Scientist: The target is from human Neuralized-like protein 4 (NEURL4): TLEFLENHGKNILLSNGNRTATRVASYNQGIVVINQPLVPQLLVQVRIDFLNRQWTSSLVLGVITCAPERLNFPASACALKRAAWLLRGRGVFHNGLKICEKFGPNLDTCPEGTILGLRLDSSGGLHLHVNGVDQGVAVPDVPQPCHALVDLYGQCEQVTIVNP

The starting design is an 83-residue minibinder: SKEEDLFKSAEERAKLALEMLEKGDYFYAASYYLVAAEDALEAGNPELAFEYARKAIELAKKSGNEELLEEAEELLEKIKEEL

The two are predicted to dock like this:
């Protein structure tokens, strides 16, 4: 069963059988990681439950390729300098550097109710899904094993894992 | 060269910092300047590293993030040893 790991950002409260993550303070310290690595054909989906529009930036979505159980998370996913492939706004980032200017929709404008998905294809390509629609390959060759990560940054105050 | 690569990385991170500053995201802006300062120092340019670290401190204060501010202040003190 997919759940968020107990090792998470300091401002996160897990609920709903560890399938819902809420940022209960501030605007950062909101990193959560899915408890199982991505495998080909596994689609990990989260729904944006609550947004606070006073902030200009919103959630970050992506993967980490290091072991997540004992990782010390920084205040924001953008500070991950190793083993991280992230989607922020319209950009794709590897270890904090932008490698693609525009991919998929602008995450900073996704409304409440949006379902965001991550999937590896058979070649190790990382796909983004938005409300069930495959946006294509964001990253062509992600090292395995990797874990899906969400940073409940700024606008994003709650997400829930949703599976069929 | 390694020094050239680090200098380019510092410039790229400073550009990202400016993008986030234009959006009013002081935490991201400070974070990118902090990494730019680290790269500039490693590239052998402590004067540029100093400028970036001071910007990181200023923006970390605006962000209200105490841990980021402490990290930036520690880096500035380290850079001063190279000036």
């Amino acid at each position: 069963t997919l759940e968020f790991l107990e090792n998470h950002g300091k401002n996160i409260l897990l609920s709903n059988g560890n399938r819902t993550a809420t940022r209960v303070a501030s605007y950062n310290q909101g990193i959560v990681v899915i408890n199982q690595p991505l495998v080909p054909q596994l689609l990990v989906q989260v729904r944006i439950d609550f947004l606070n529009r006073q902030w200009t930036s919103s959630l970050v979505l992506g993967v980490i390729t290091c072991a997540p159980e004992r990782l010390n998370f920084p205040a924001s996913a953008c500070a991950l300098k190793r083993a991280a492939w992230l989607l922020r706004g319209r950009g794709v980032f590897h270890n904090g550097l932008k490698i693609c200017e525009k991919f998929g929709p602008n995450l900073d404008t996704c409304p409440e109710g949006t379902i965001l998905g991550l999937r590896l294809d058979s070649s190790g390509g990382l796909h983004l899904h938005v409300n069930g629609v495959d946006q294509g390959v964001a990253v062509p060759d992600v090292p395995q094993p990797c874990h899906a990560l969400v940073d409940l940054y700024g606008q994003c105050e709650q997400v829930t894992i949703v599976n069929p | 060269s390694k020094e050239e690569d680090l200098f380019k990385s510092a410039e790229e991170r400073a550009k990202l910092a400016l993008e986030m500053l234009e959006k009013g995201d002081y935490f991201y802006a400070a974070s990118y300047y902090l990494v730019a300062a680290e790269d500039a120092l490693e590239a052998g340019n402590p004067e540029l590293a100093f400028e970036y670290a001071r910007k990181a401190i200023e923006l970390a204060k605006k962000s209200g993030n105490e841990e980021l501010l402490e990290e930036a202040e520690e880096l500035l003190e380290k850079i001063k040893e190279e000036l």

Where do they meet?

Colleague: The binder's first helix lies against the target's Phe93, Leu97 and Lys98. Its second helix meets the target's Tyr27, Ser76, Cys78, Lys81, Arg88 and Tyr153, a mix of hydrophobic surface, hydroxyl groups and positive charge. All structures and binding effects here are predictions, and experiments might show something different.

Scientist: What happens in a trial of binder Ser9 to Met?

Colleague: It is predicted to be neutral. Serine, in the first helix, only grazes the target's Leu97, while methionine rests against it. That added hydrophobic contact apparently counts for little, and the starting sequence remains the working design.

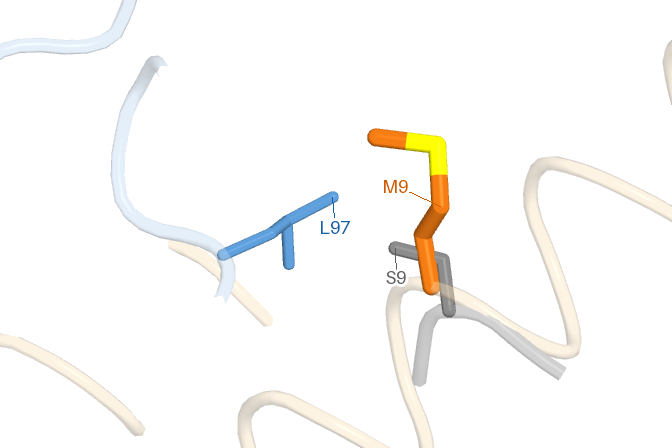
Ser9 to Met beside target Leu97, with the old side chain gray, the new one orange and the target blue. Only one of the repeated predictions is pictured each time, with dashes for its possible hydrogen bonds; the text goes by what most predictions agree on, which may be fewer bonds.

Scientist: What about Tyr32 to Phe, in the binder's second helix?

Colleague: That replacement is predicted to be very harmful. Tyrosine hydrogen-bonds to the target's Arg88, and with phenylalanine the binder has no reliable placement on the target. The side chains differ only by a hydroxyl, which suggests that this group helps anchor the interface. Tyr32 stays.

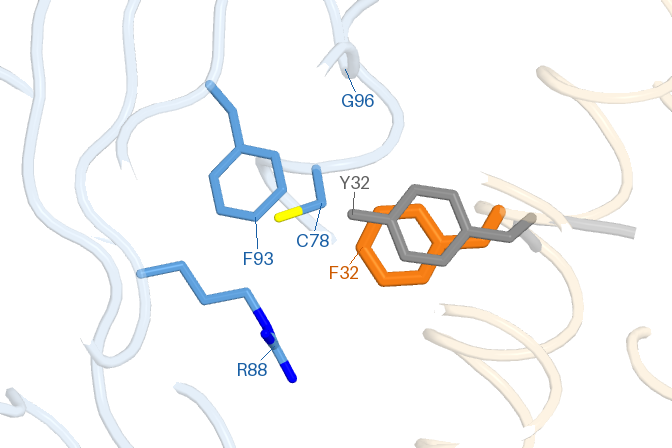
Tyr32 to Phe, with target Cys78, Arg88, Phe93 and Gly96.

Scientist: And binder Ser9 to Glu?

Colleague: This one is predicted to be beneficial, and Glu9 enters the working design. Glutamate lies against the target's Leu97, which serine hardly reaches, and binder Asp39 gains a salt bridge to target Lys81. Methionine also reaches Leu97 without benefit, so the negative charge, in a region with a target lysine, may matter more than the packing.

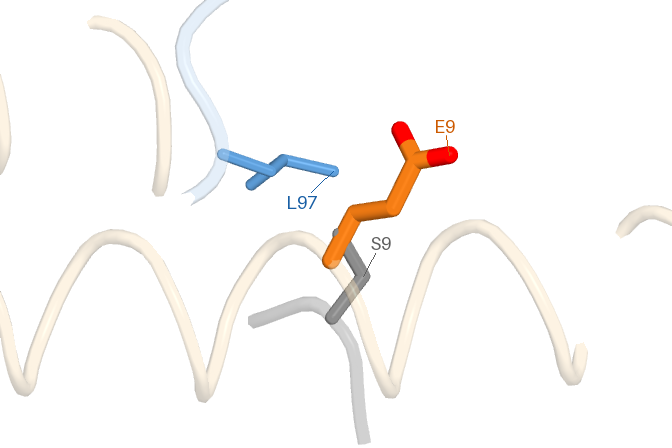
Ser9 to Glu, next to target Leu97.

Scientist: How does binder Tyr32 to Trp fare?

Colleague: It is predicted to be strongly deleterious and is set aside. In the working design, tyrosine sits against the target's Cys78 and Arg88 and hydrogen-bonds to the arginine. With tryptophan, the binding arrangement becomes uncertain. The larger ring lacks the hydroxyl, so as with phenylalanine, being aromatic seems insufficient.

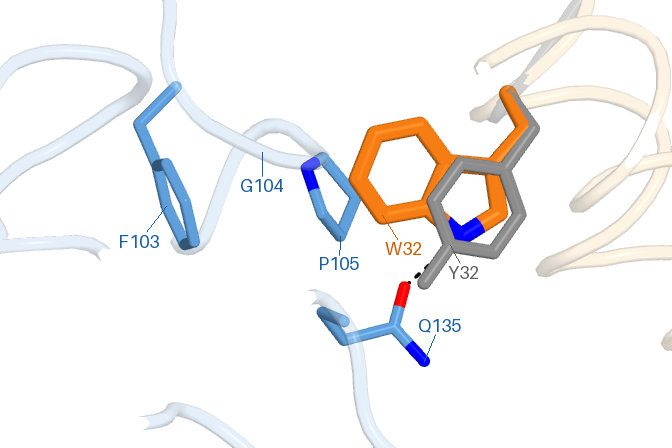
Tyr32 to Trp with the binders superimposed, showing target Phe103, Gly104, Pro105 and Gln135.

Scientist: Suppose the binder takes Phe27 to His together with Tyr32 to Arg.

Colleague: The pair is predicted to be very harmful, so neither is kept. Phe27, in the second helix, had leaned on the target's Tyr27 and Tyr153, and Tyr32 had held target Arg88, but now no dependable complex emerges. An arginine facing Arg88 could be repelled, and histidine is more polar than phenylalanine, though this trial cannot separate their effects.

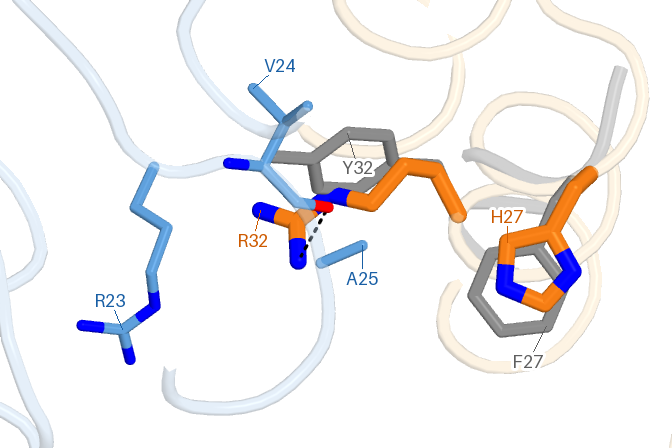
Phe27 to His and Tyr32 to Arg with the binders superimposed, showing target Arg23, Val24 and Ala25.

Scientist: What about Phe27 to Leu with Val35 to Leu, both in the binder's second helix?

Colleague: Together they are predicted to be very helpful, and both join the working design. Leu27 keeps phenylalanine's contacts with the target's Tyr27 and Tyr153 and adds its Asn28 and Ala75. Leu35 touches target Lys81, as valine did. Elsewhere, binder Glu12 and Leu16 reach target Leu97, and binder Arg13 gains a hydrogen bond to target Asn95, although binder Asp39 loses its salt bridge. Leucine may fit the surface better at 27, and it generally favors a helix more than valine does, but neither replacement can be credited alone.

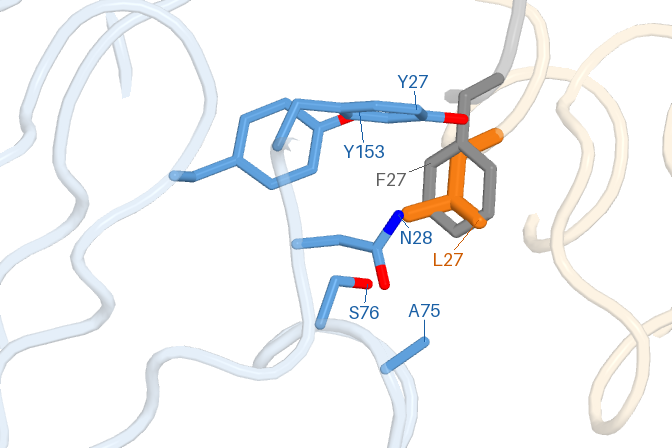
Phe27 to Leu among target Tyr27, Asn28, Ala75, Ser76 and Tyr153.

Scientist: And binder Arg13 to Lys combined with Tyr32 to Trp?

Colleague: That combination is predicted to be highly deleterious and is dropped. Arg13, in the first helix, had hydrogen-bonded to the target's Asn95, including its backbone, and Tyr32 to target Arg88. The variant cannot be placed with any certainty. Tryptophan does similar damage alone, so it may explain the result, leaving lysine's effect unknown.

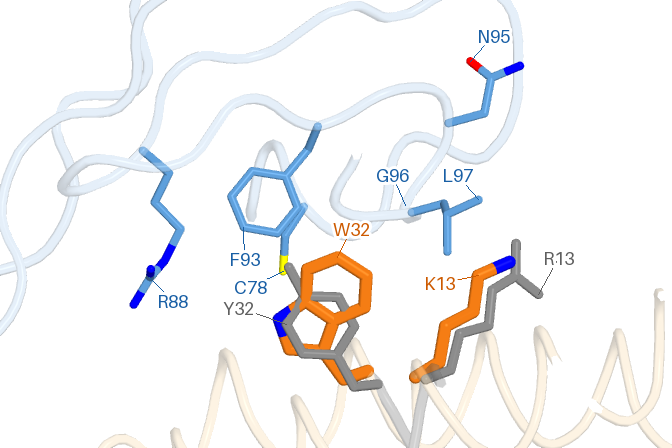
Arg13 to Lys and Tyr32 to Trp, with target Cys78, Arg88, Phe93, Asn95, Gly96 and Leu97.

Scientist: What comes of binder Met20 to Tyr with Leu35 to Val?

Colleague: It is predicted to be very harmful, and the working design stands. Met20, in the first helix, only brushes the target's Ser57 and Arg88, while Leu35 rests on target Lys81. The variant has no trustworthy bound arrangement. Earlier designs dock with Val35, so I suspect the bulky tyrosine crowds the area around Arg88, but the trial does not isolate it.

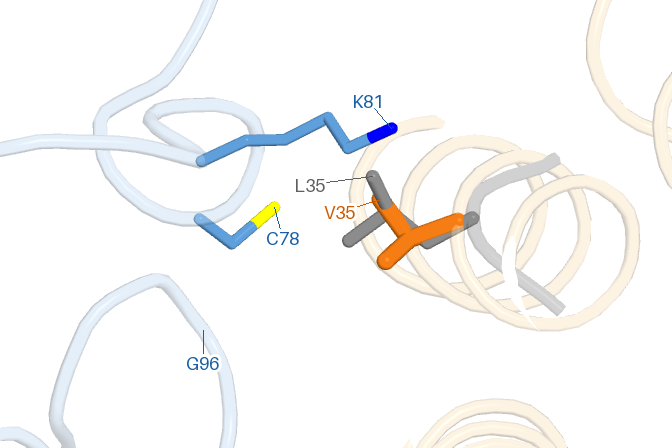
Leu35 to Val near target Cys78, Lys81 and Gly96.

Scientist: How about binder Arg13 to Leu on its own?

Colleague: Leucine there is predicted to be strongly deleterious and is not kept. It trades arginine's hydrogen bonds with the target's Asn95 for contact with target Leu97. Meanwhile, binder Glu12 and Leu16 lose touch with Leu97, and binder Lys23 loses a backbone hydrogen bond to target Thr56. Leucine's packing seems too modest to repay those losses.

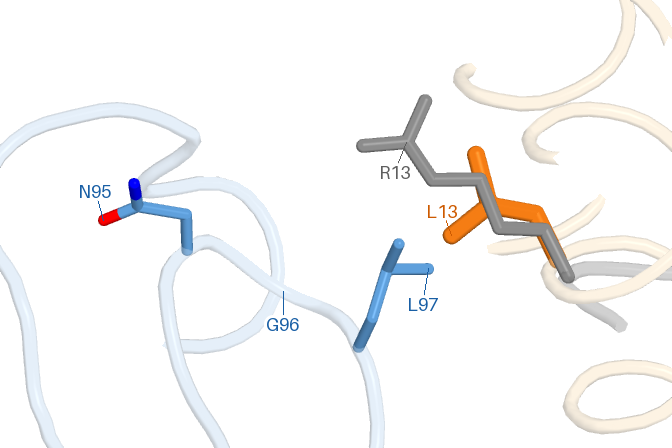
Arg13 to Leu beside target Asn95, Gly96 and Leu97.

Scientist: And binder Arg13 to Phe with Ser31 to Glu?

Colleague: This pair is predicted to be beneficial, and both are carried forward. Phenylalanine also gives up the bonds to target Asn95, but spreads across the target's Lys81, Gly96 and Leu97. In the second helix, Ser31 scarcely reached target Ser76 and Cys78, whereas glutamate hydrogen-bonds to the target's Ser76 and Tyr153 and lies against its Tyr27 and Cys78. Binder Glu9 also gains a salt bridge to Lys81. The broad ring, the new polar contacts or both could account for the gain.

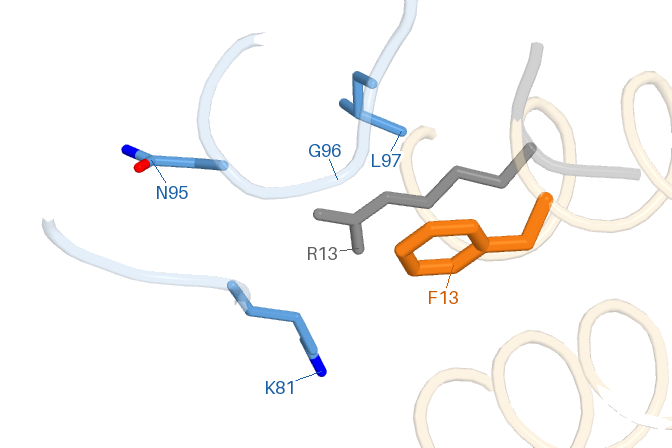
Arg13 to Phe, with target Lys81, Asn95, Gly96 and Leu97.

Scientist: What if the binder takes Glu31 to Leu and Asp39 to Lys?

Colleague: That is predicted to be harmful, so both are left out. Leucine loses glutamate's hydrogen bonds and just skims the target's Ser76. Asp39, in the second helix, again pairs with target Lys81 in the working design, but lysine finds no lasting partner. Binder Glu9 also loses its bridge to Lys81, though binder Glu38 gains one. Lost hydrogen bonds and a positive charge near Lys81 may both contribute.

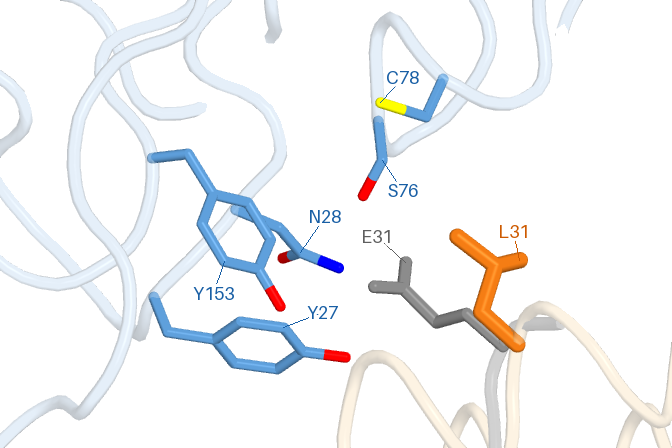
Glu31 to Leu, with target Tyr27, Asn28, Ser76, Cys78 and Tyr153.

Scientist: And binder Glu31 to Leu alone?

Colleague: By itself it is also predicted to be harmful. Leucine touches the target's Tyr153 but cannot hydrogen-bond to it or to target Ser76, and the contacts with target Tyr27 and Cys78 disappear. With other contacts unchanged, this suggests that the spot prefers a side chain able to accept hydrogen bonds from those hydroxyls. Glu31 stays.

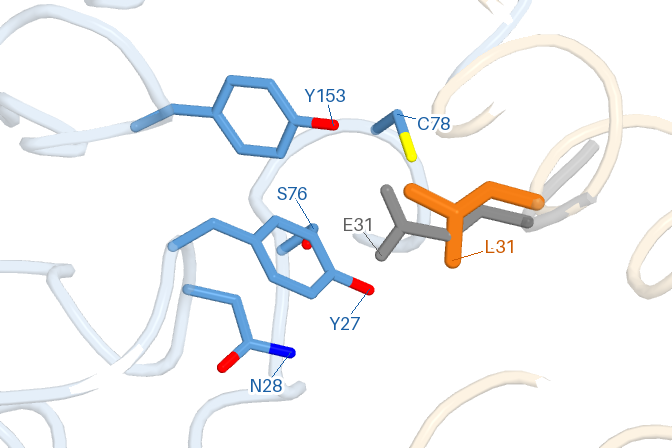
Glu31 to Leu as a single replacement, among target Tyr27, Asn28, Ser76, Cys78 and Tyr153.

Scientist: What does binder Glu9 to Tyr do?

Colleague: It is predicted to be harmless, but offers no clear gain, so Glu9 remains. Tyrosine keeps contact with the target's Leu97, rests against target Lys81 in place of the salt bridge, and hydrogen-bonds to the backbone of target Asn95. Among other shifts, binder Phe13 loses its contact with Leu97. The gains and losses plausibly cancel.

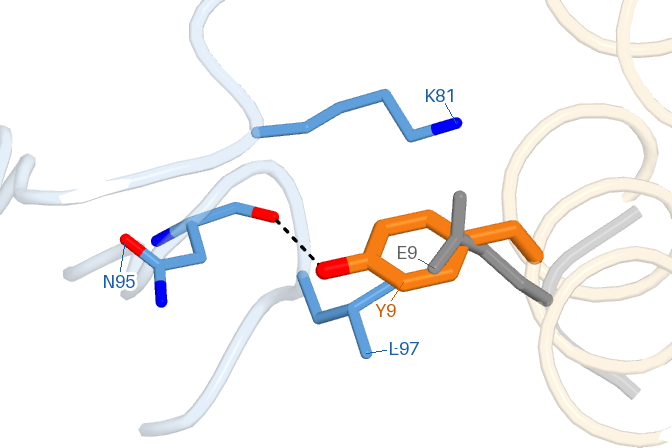
Glu9 to Tyr beside target Lys81, Asn95 and Leu97.

Scientist: And binder Asp25 to Asn with Glu31 to Ser?

Colleague: Those replacements are predicted to be severely deleterious, and neither is adopted. Asp25, in the loop between the first two helices, had touched the target's Thr56 and hydrogen-bonded to its Ser57, while Glu31 had bonded to target Ser76 and Tyr153. How the variant would sit is unclear. Both changes remove a negative charge, and serine is probably too short to stand in for glutamate, but their separate costs are unknown.

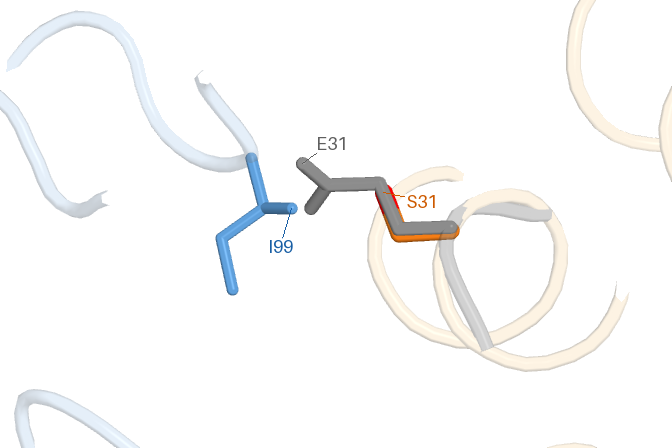
Glu31 to Ser with the binders superimposed, showing target Ile99.

Scientist: Which design comes out best overall?

Colleague: The one carrying Ser9 to Glu, Arg13 to Phe, Phe27 to Leu, Ser31 to Glu and Val35 to Leu. Together these are predicted to be highly beneficial relative to the start, and the interface is modelled with confidence. Its sequence is: SKEEDLFKEAEEFAKLALEMLEKGDYLYAAEYYLLAAEDALEAGNPELAFEYARKAIELAKKSGNEELLEEAEELLEKIKEEL

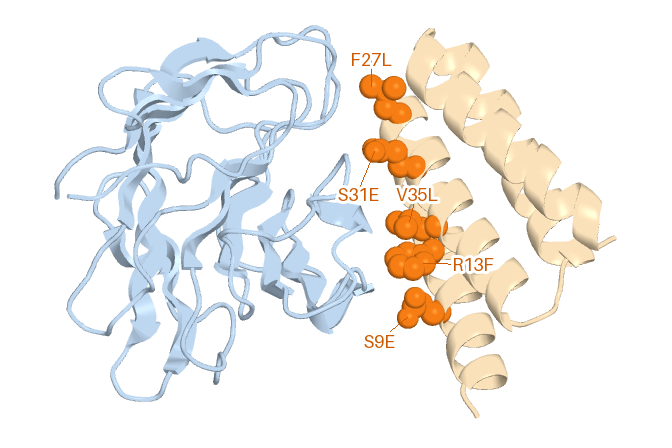
The whole final complex, with the target pale blue, the binder pale orange and the side chains that differ from the start as orange spheres.

Scientist: So what does this target want from a binder?

Colleague: The predictions favor hydrogen bonds from the binder's second helix, with Tyr32 facing target Arg88 and Glu31 reaching target Ser76 and Tyr153. Around them they favor hydrophobic packing. In the best design, binder Leu27 meets target Tyr27 and Trp55, binder Leu35 meets target Cys78 and Ala79, and binder Phe13 covers target Gly96 and Leu97, though each is supported only as part of a pair. Binder Tyr28 and Leu16 add packing but are never varied.

Acidic binder residues complete the modelled interface: Glu9 and Asp39 at target Lys81, Glu19 at target Lys98, and Asp25 at target Ser57. Tyrosine serves about as well at position 9.

The predictions disfavor phenylalanine or tryptophan at binder position 32 and leucine at 13 or 31. Binder Tyr20, Asn25, His27, Arg32 and Lys39 also deserve caution, though each appears only alongside another replacement.